# A nanobody against a Chloroflexota protein-tyrosine-phosphatase

The surface this nanobody covers on its target, a protein-tyrosine-phosphatase from Chloroflexota, is made mostly of loops. One carries a tryptophan and a histidine, another carries two neighbouring tyrosines, and charged residues lie around them. All structures and binding outcomes here come from computation, and none is an experimental finding.

Target sequence: MIRVLFVCLGNICRSPMAEAVFQHLVNEAGLSDQIVVDSAGTGGWHIGERAHSGTLRELAKHNIPYDGRARQLARADFENFDYILTMDYDNLETVQSRQPKDTQPVIKPFLEYANGVVDKEVPDPYYTGGFDYVYKLIENASHGLLKAIREEHGL

Starting nanobody: EVQLVESGGGTVQPGGSLRLSCEVSGTFFIILFGGWDRQAPGKQRELVATISEDGSTKYADSVKGRFAISRDKDKNTVYLEMNNLKPEDTAVYYCDVAYLSPSGRDLKGSWGQGTQVTVSS

Modelled complex:
């Protein structure tokens, strides 16, 4: 069982979208019994809230459902997840600063799995929008991530 | 970039009270969210309280009815009133904020260095 966690600042825009898109690809590949997908935020300001309406509307355009609620990154996540993938470098720095010494998940920017894009970070659409551009980046990186997981784990 | 300075920590007896303050300074357009986390020895960092831009508050179950979060927008300061303190409230308390950068377009998070609260029996 391979466990993948997506992390952004608030867990209402970027990481819920990444969770939903990647789960959709996992389902389409017939790998839902072998790959677990979740998301969390570095901050706790939105705990218990649904995903941002912009995220839900963009996912709906692609017929991808999402019914998750925001939660904060916890110490147990470093023990329970094989991959902890961050939306931007501020997220990465925060996740690394909270990592317990005796844990070894793969922690890296999500867009390292993207192909053919110059972007290194997924921009935060919370205030300025651009959910459609965020979706394009997430979809691209999700395909690369699934390929990398399948190659690494013989799936 | 912002700086967060926590103050008001210290040592108190069980049942005592403390008021934590978090003054936010530096370059930013506006503070959207404020909050307090804590980390006790041997425990993971946990949320204590948050306050949103509209004044709505959320609390951890362990502190409801005893703690109150507030903010002063004019002073860019977030407060945590802690009453009826218990030994299990002993922790380092960290202020946190979500803010917009000076351009008004980039949402960022920042966390303070923490202030020690010790409730000794």

Residues are numbered sequentially along each chain, without an antibody numbering scheme. At the start, the target's Trp45 is surrounded by the binder's Phe33, Thr50, Asp96, Ala98 and Trp111, while CDR3 reaches the target's Tyr126 and Tyr127. Each candidate mutates the binder and is compared with the working design, the best one so far.

## The CDR loops near the target's tyrosines

Leu32, in CDR1, only grazes the target's Tyr126. Does the Leu32Ala candidate hold on to the target more tightly?

Result: Seemingly yes; predicted binding improves, and Ala32 joins the working design. The alanine packs against the target's Tyr127, which also gains a hydrogen bond from binder Glu53 and packing from binder Leu107. Binder Trp111 picks up the target's Gly43. The smaller side chain probably lets the loops close around the tyrosine.

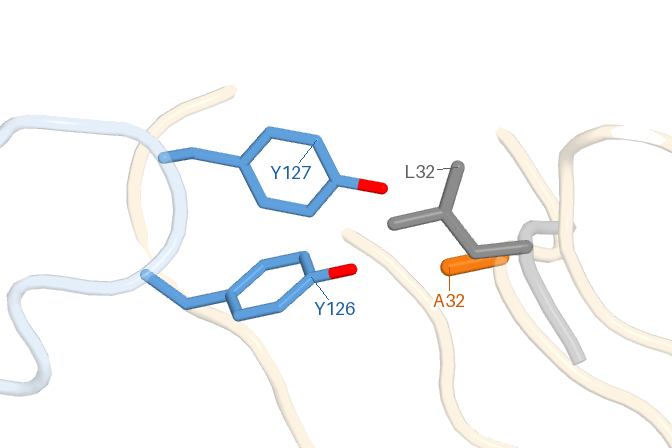
Leu32Ala near the target's Tyr126 and Tyr127, with the old side chain in gray, the new one in orange and target residues in blue. Each close-up shows one of several predicted models, with close polar atoms joined by dashes; only those that persist from model to model count as bonds in the text.

Ser101, in CDR3, has no lasting contact with the target. If you try Ser101Leu, what outcome would you anticipate?

Result: Essentially no predicted change, so Ser101 stays. Binder Lys108 gains packing against the target's Asp90, but the leucine finds no partner. A hydrophobic side chain presumably offers little without a surface to lie against.

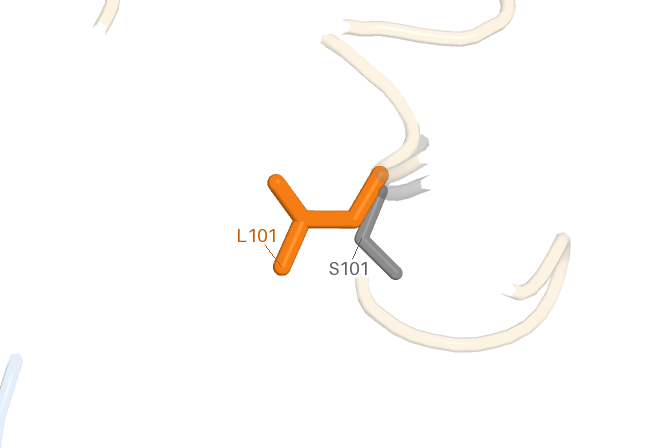
Ser101Leu, with no target residue close enough to be drawn.

Glu53, in CDR2, hydrogen-bonds to the target's Tyr126 and Tyr127 and packs against the latter. How does Glu53Val compare with the working design?

Result: It is predicted to underperform and is set aside. Valine makes no persistent contact with the target. It is shorter than glutamate and cannot accept a hydrogen bond from a tyrosine hydroxyl, which likely explains the loss.

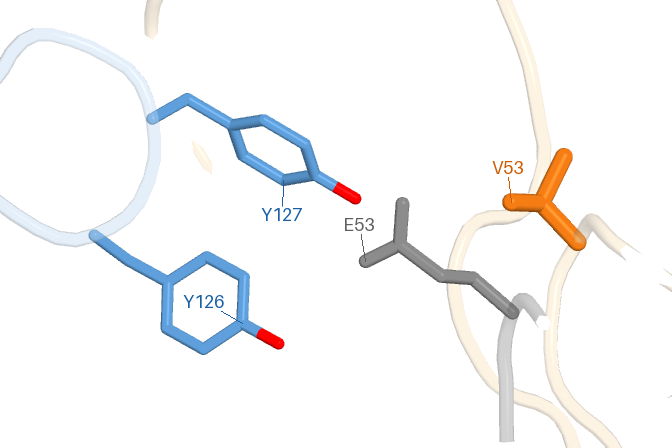
Glu53Val beside the target's Tyr126 and Tyr127.

Phe29, in CDR1, makes no consistent contact with the target. Could Phe29Ser weaken the interaction?

Result: Unlikely; it is predicted to strengthen it, and Ser29 is carried forward. The serine also stays clear of the target, so the contacts do not explain the gain. An effect on the shape of CDR1 is one possibility.

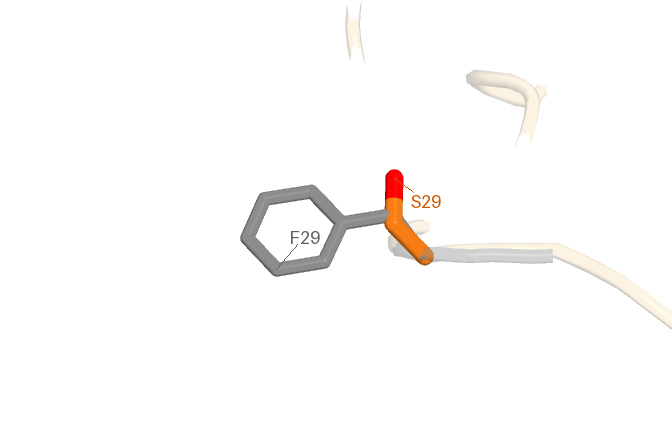
Phe29Ser, with no target residue near enough to show.

## CDR1 and CDR2 around the target's Trp45 and Tyr127

Gly34, in CDR1, just brushes the target's Trp45. Is Gly34Met an improvement or a regression?

Result: A predicted regression, so the glycine stays. Methionine touches Trp45 just as lightly, while contacts shift elsewhere. The binder's Ile30, Lys58 and Trp111 gain packing on the target's Tyr127, Glu49 and Arg98, respectively. However, binder Leu107 loses the target's Tyr127, and Trp111 loses the target's Leu9. The added bulk may disturb how the binder sits.

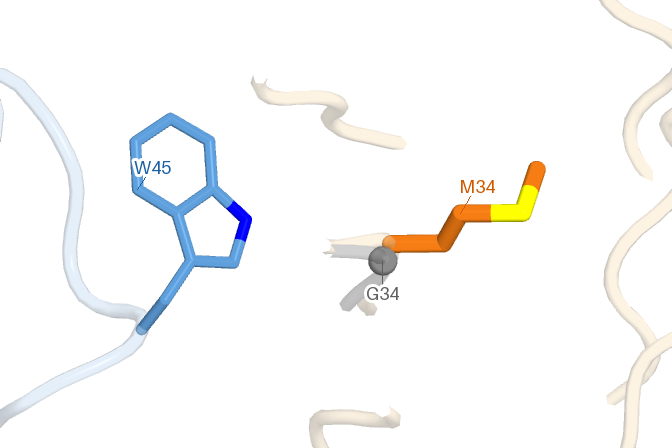
Gly34Met next to the target's Trp45.

Ile30, in CDR1, grazes the target's Tyr127, while Ser52 in CDR2 and Asp106 in CDR3 have no stable target contacts. Does a candidate with Ile30Arg, Ser52Thr and Asp106Asn hold on more tightly?

Result: Seemingly not; its predicted grip loosens greatly, and it is dropped. Arg30 still only grazes Tyr127, and the other two new residues find no partners. Binder Trp111 loses the target's Leu9, Gly43 and Trp45, and the binder's framework Arg45 comes close to the target's like-charged Arg98. Lost packing and repulsion could account for the drop, but no single mutation can be blamed.

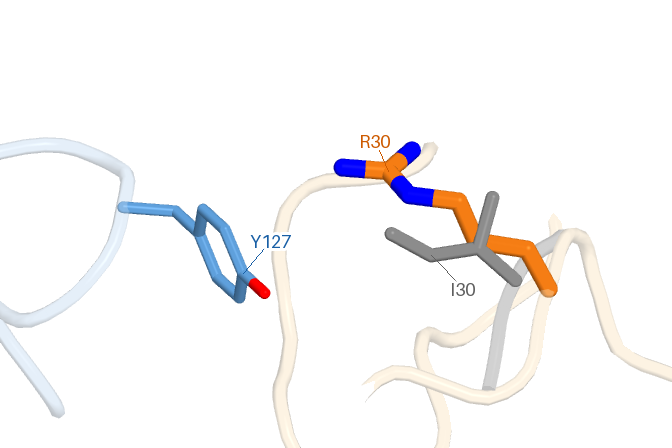
Ile30Arg with the target's Tyr127.

Ser52 has no regular partner on the target. What would you anticipate from Ser52Thr alone?

Result: Essentially no change in predicted binding, and the working design keeps serine. Threonine preserves the hydroxyl, adds a methyl group and likewise makes no lasting contact. By itself, it does not reproduce the previous candidate's decline.

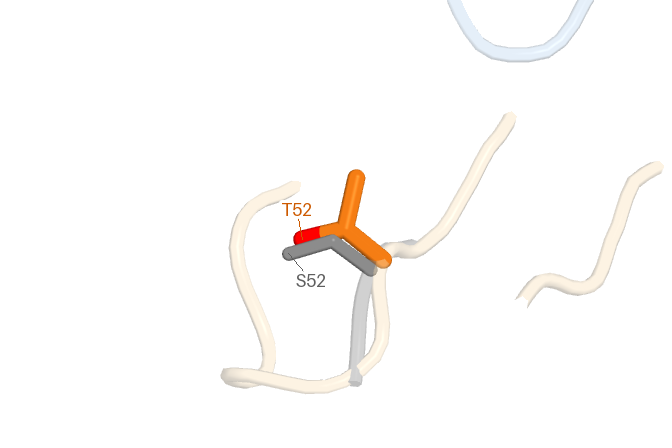
Ser52Thr, with no target residue within drawing distance.

Ile30 and Gly34 lightly touch the target's Tyr127 and Trp45, respectively, and Ser52 has no firm contact. How does combining Ile30Arg, Gly34Met and Ser52Thr compare with the working design?

Result: It is predicted to underperform by a wide margin and is not kept. Arg30 now packs on Tyr127, Met34 still only brushes Trp45, and Thr52 stays free. Binder Glu53 loses its hydrogen bond to Tyr127, and binder Trp111 loses the target's Leu9. Met34 probably contributes, since it is unfavorable alone, but the larger drop suggests that the combination matters too.

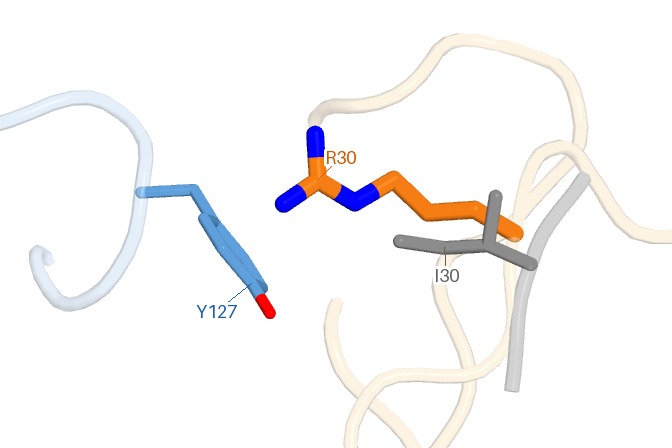
Ile30Arg beside the target's Tyr127.

## The three CDRs at the aromatic patch

Phe33, in CDR1, packs against the target's Trp45, His46 and Tyr126. In CDR3, Val97 grazes the target's Trp45 and Leu100 rests on its Tyr127. Could Phe33Tyr, Val97Thr and Leu100Ile together weaken the interaction?

Result: Yes, the predicted weakening is large, and none is adopted. Tyr33 keeps Trp45 and His46 but trades packing on Tyr126 for a hydrogen bond, while Thr97 and Ile100 keep the old contacts. Binder Asp37 gains a hydrogen bond to the target's Gln72, and binder Lys108 a salt bridge to its Asp90. Against that, binder Trp111 loses the target's Leu9 and Gly43, and binder Arg45 approaches the target's Arg98. The new polar contacts apparently cannot compensate, though the three mutations' effects cannot be separated.

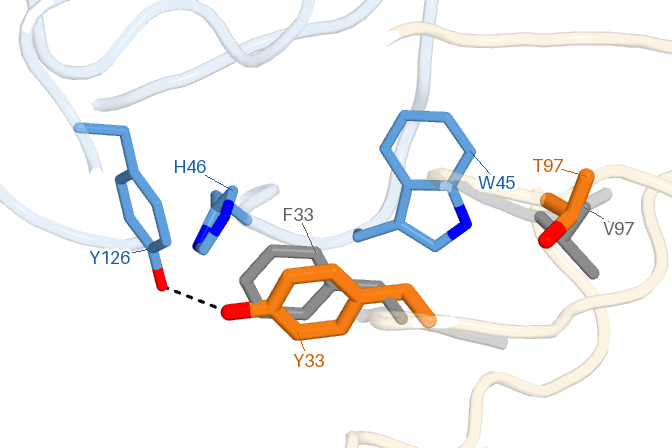
Phe33Tyr and Val97Thr with the target's Trp45, His46 and Tyr126.

Leu100 lies against the target's Tyr127. Is Leu100Val alone an improvement or a regression?

Result: Neither; it is predicted to perform on par, and Leu100 remains. Valine still packs on the tyrosine, so a shorter hydrophobic side chain seems sufficient. Binder Lys108 forms a salt bridge with the target's Asp90, with no evident benefit.

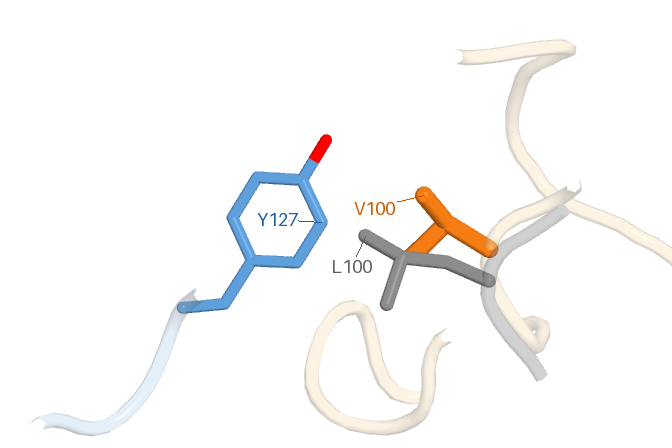
Leu100Val against the target's Tyr127.

Gly35, in CDR1, makes only glancing contact with the target's Trp45. Does the Gly35Gln candidate hold on more tightly?

Result: Seemingly not; its predicted grip is far looser, and Gly35 stays. Glutamine packs on Trp45 and hydrogen-bonds to the backbone of the target's Gly44, while the backbone of binder Gly34 bonds to Trp45. Yet binder Asp96 loses its packing on Trp45, binder Trp111 loses the target's Leu9 and Thr42, and binder Arg45 nears the target's Arg98. The new side chain probably takes up room that the existing fit requires.

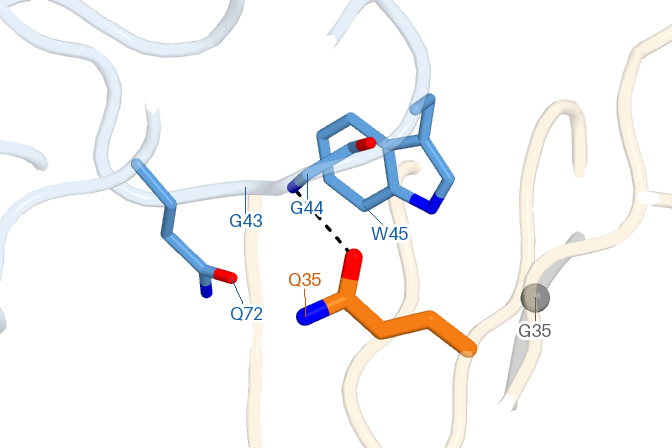
Gly35Gln among the target's Gly43, Gly44, Trp45 and Gln72.

In the working design, which now carries Ser29, Glu53 hydrogen-bonds to the target's Tyr127. What would you anticipate from Glu53Val in this setting?

Result: A predicted decline, as before, so Glu53 is retained. Valine again loses touch with the target, and a salt bridge from binder Lys108 to the target's Asp90 does not make up for it. The repeat supports a real role in the model for glutamate's bond to the tyrosine.

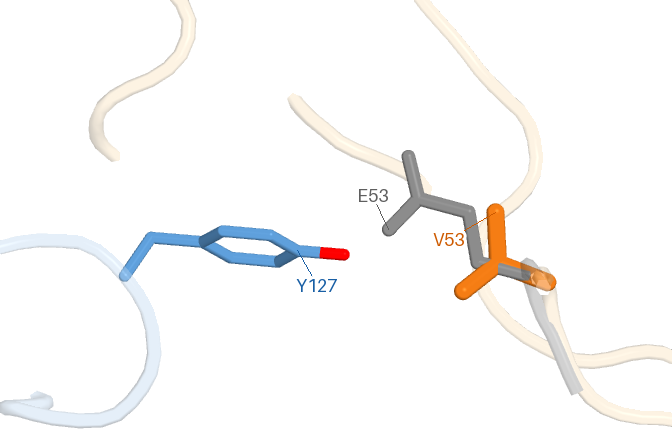
Glu53Val near the target's Tyr127.

Gly35 and Val97 both skim the target's Trp45, and Leu100 packs on its Tyr127. How does a candidate with Gly35Asp, Val97Ile and Leu100Phe compare with the working design?

Result: It is predicted to do far worse and is discarded. The model cannot place this binder reliably, so there are no contacts to interpret. Crowding at position 35 would fit the Gly35Gln result, but all three residues grow and any could contribute.

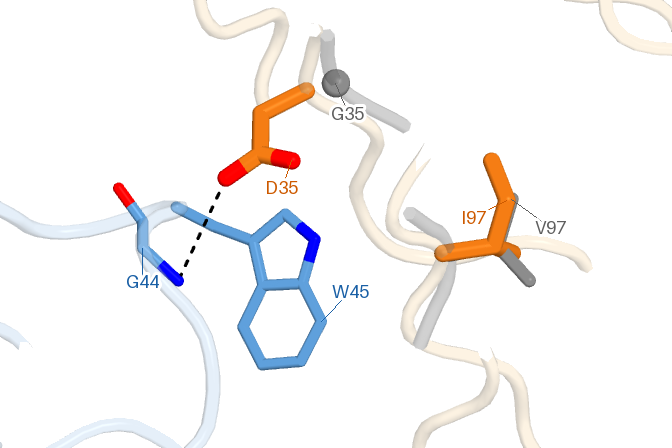
Gly35Asp and Val97Ile with the target's Gly44 and Trp45.

## The rim of the interface

Ile30 lightly touches the target's Tyr127, while Ser101 and Asp106 in CDR3 have no lasting target contacts. Could Ile30Arg, Ser101Pro and Asp106Asn together weaken the interaction?

Result: Unlikely; they are predicted to strengthen it, and all three enter the working design. Arg30 packs on Tyr127, and Pro101 stays off the target. Asn106 hydrogen-bonds to the target's Asp88 and to the backbone of its Asp124, and packs against its Pro123 and Asp124. The backbones of binder Leu107 and Gly109 bond to the target's Asp124 and Asp90, respectively, although Leu107 loses the target's Leu9.

A neutral amide that donates hydrogen bonds plausibly suits this acidic patch better than aspartate does. Still, Arg30 and Asn106 also appear in the much poorer candidate with Thr52 and Ser101. Proline may help by stiffening CDR3 in a suitable shape, but the credit belongs to the combination.

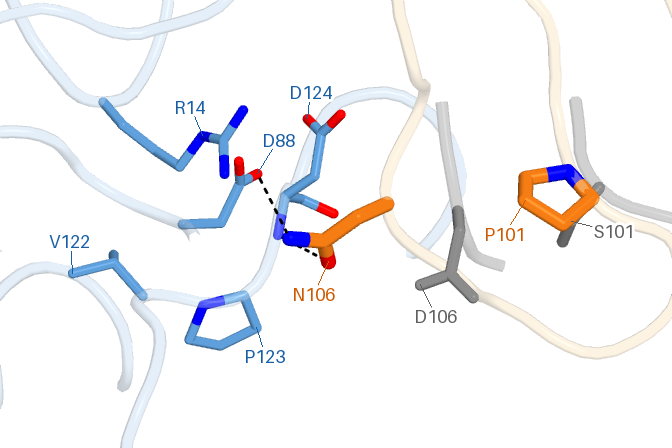
Asp106Asn and Ser101Pro with the target's Arg14, Asp88, Val122, Pro123 and Asp124.

Thr50, in CDR2, packs on the target's Trp45. Is Thr50Asn an improvement or a regression?

Result: Neither; predicted binding is on par, and Thr50 stays. Asparagine keeps the packing and adds a hydrogen bond to the Trp45 backbone. That bond may merely repay the cost of taking the amide out of water.

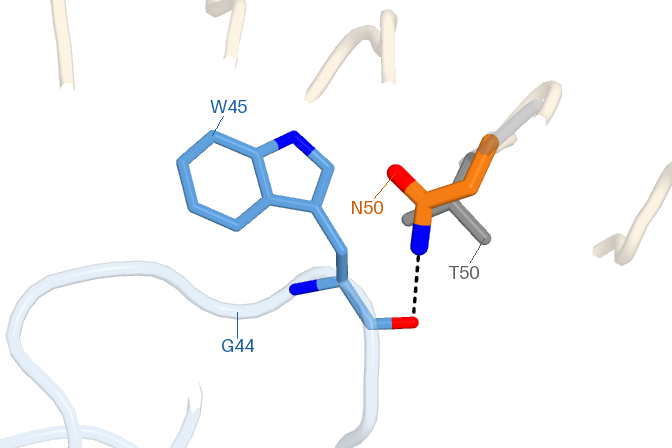
Thr50Asn beside the target's Gly44 and Trp45.

## The assembled interface

The best design overall carries Phe29Ser, Ile30Arg, Leu32Ala, Ser101Pro and Asp106Asn. It is predicted to bind far better than the starting nanobody, and its interface is modelled with confidence.

Final nanobody: EVQLVESGGGTVQPGGSLRLSCEVSGTFSRIAFGGWDRQAPGKQRELVATISEDGSTKYADSVKGRFAISRDKDKNTVYLEMNNLKPEDTAVYYCDVAYLPPSGRNLKGSWGQGTQVTVSS

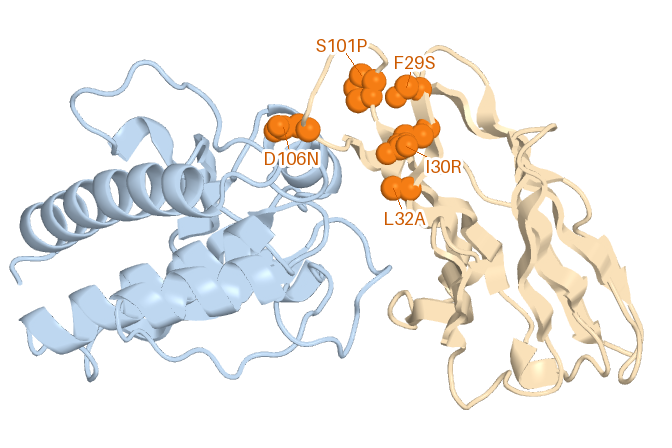
The whole final complex, with the target in pale blue, the binder in pale orange and side chains that differ from the start as orange spheres.

## What this target wants from a binder

The predictions favor close packing around the target's Trp45, supplied by the binder's Phe33, Thr50, Asp96, Ala98 and Trp111, with glycine kept at 34 and 35. Binder Lys58 borders this patch, bonding to the target's backbone and forming a salt bridge with its Glu49.

At the target's Tyr127, they favor a small residue at binder position 32 and a hydrogen-bond acceptor such as glutamate at 53, with Leu107 packing alongside. Along the target's Asp88, Asp90 and Asp124, they favor Asn106 and backbone hydrogen bonds from CDR3, seen only when Arg30 and Pro101 are also present. Serine is preferred to phenylalanine at 29 for reasons that remain unclear, while positions 50, 52 and 100 tolerate the modest single changes tried.

The predictions argue against added bulk at 34 or 35 and against valine at 53. Poorer candidates often pull binder Trp111 off the target's Leu9, and several bring binder Arg45 near the target's Arg98. An extra hydrogen bond or salt bridge is not expected to help if it costs the packing already in place.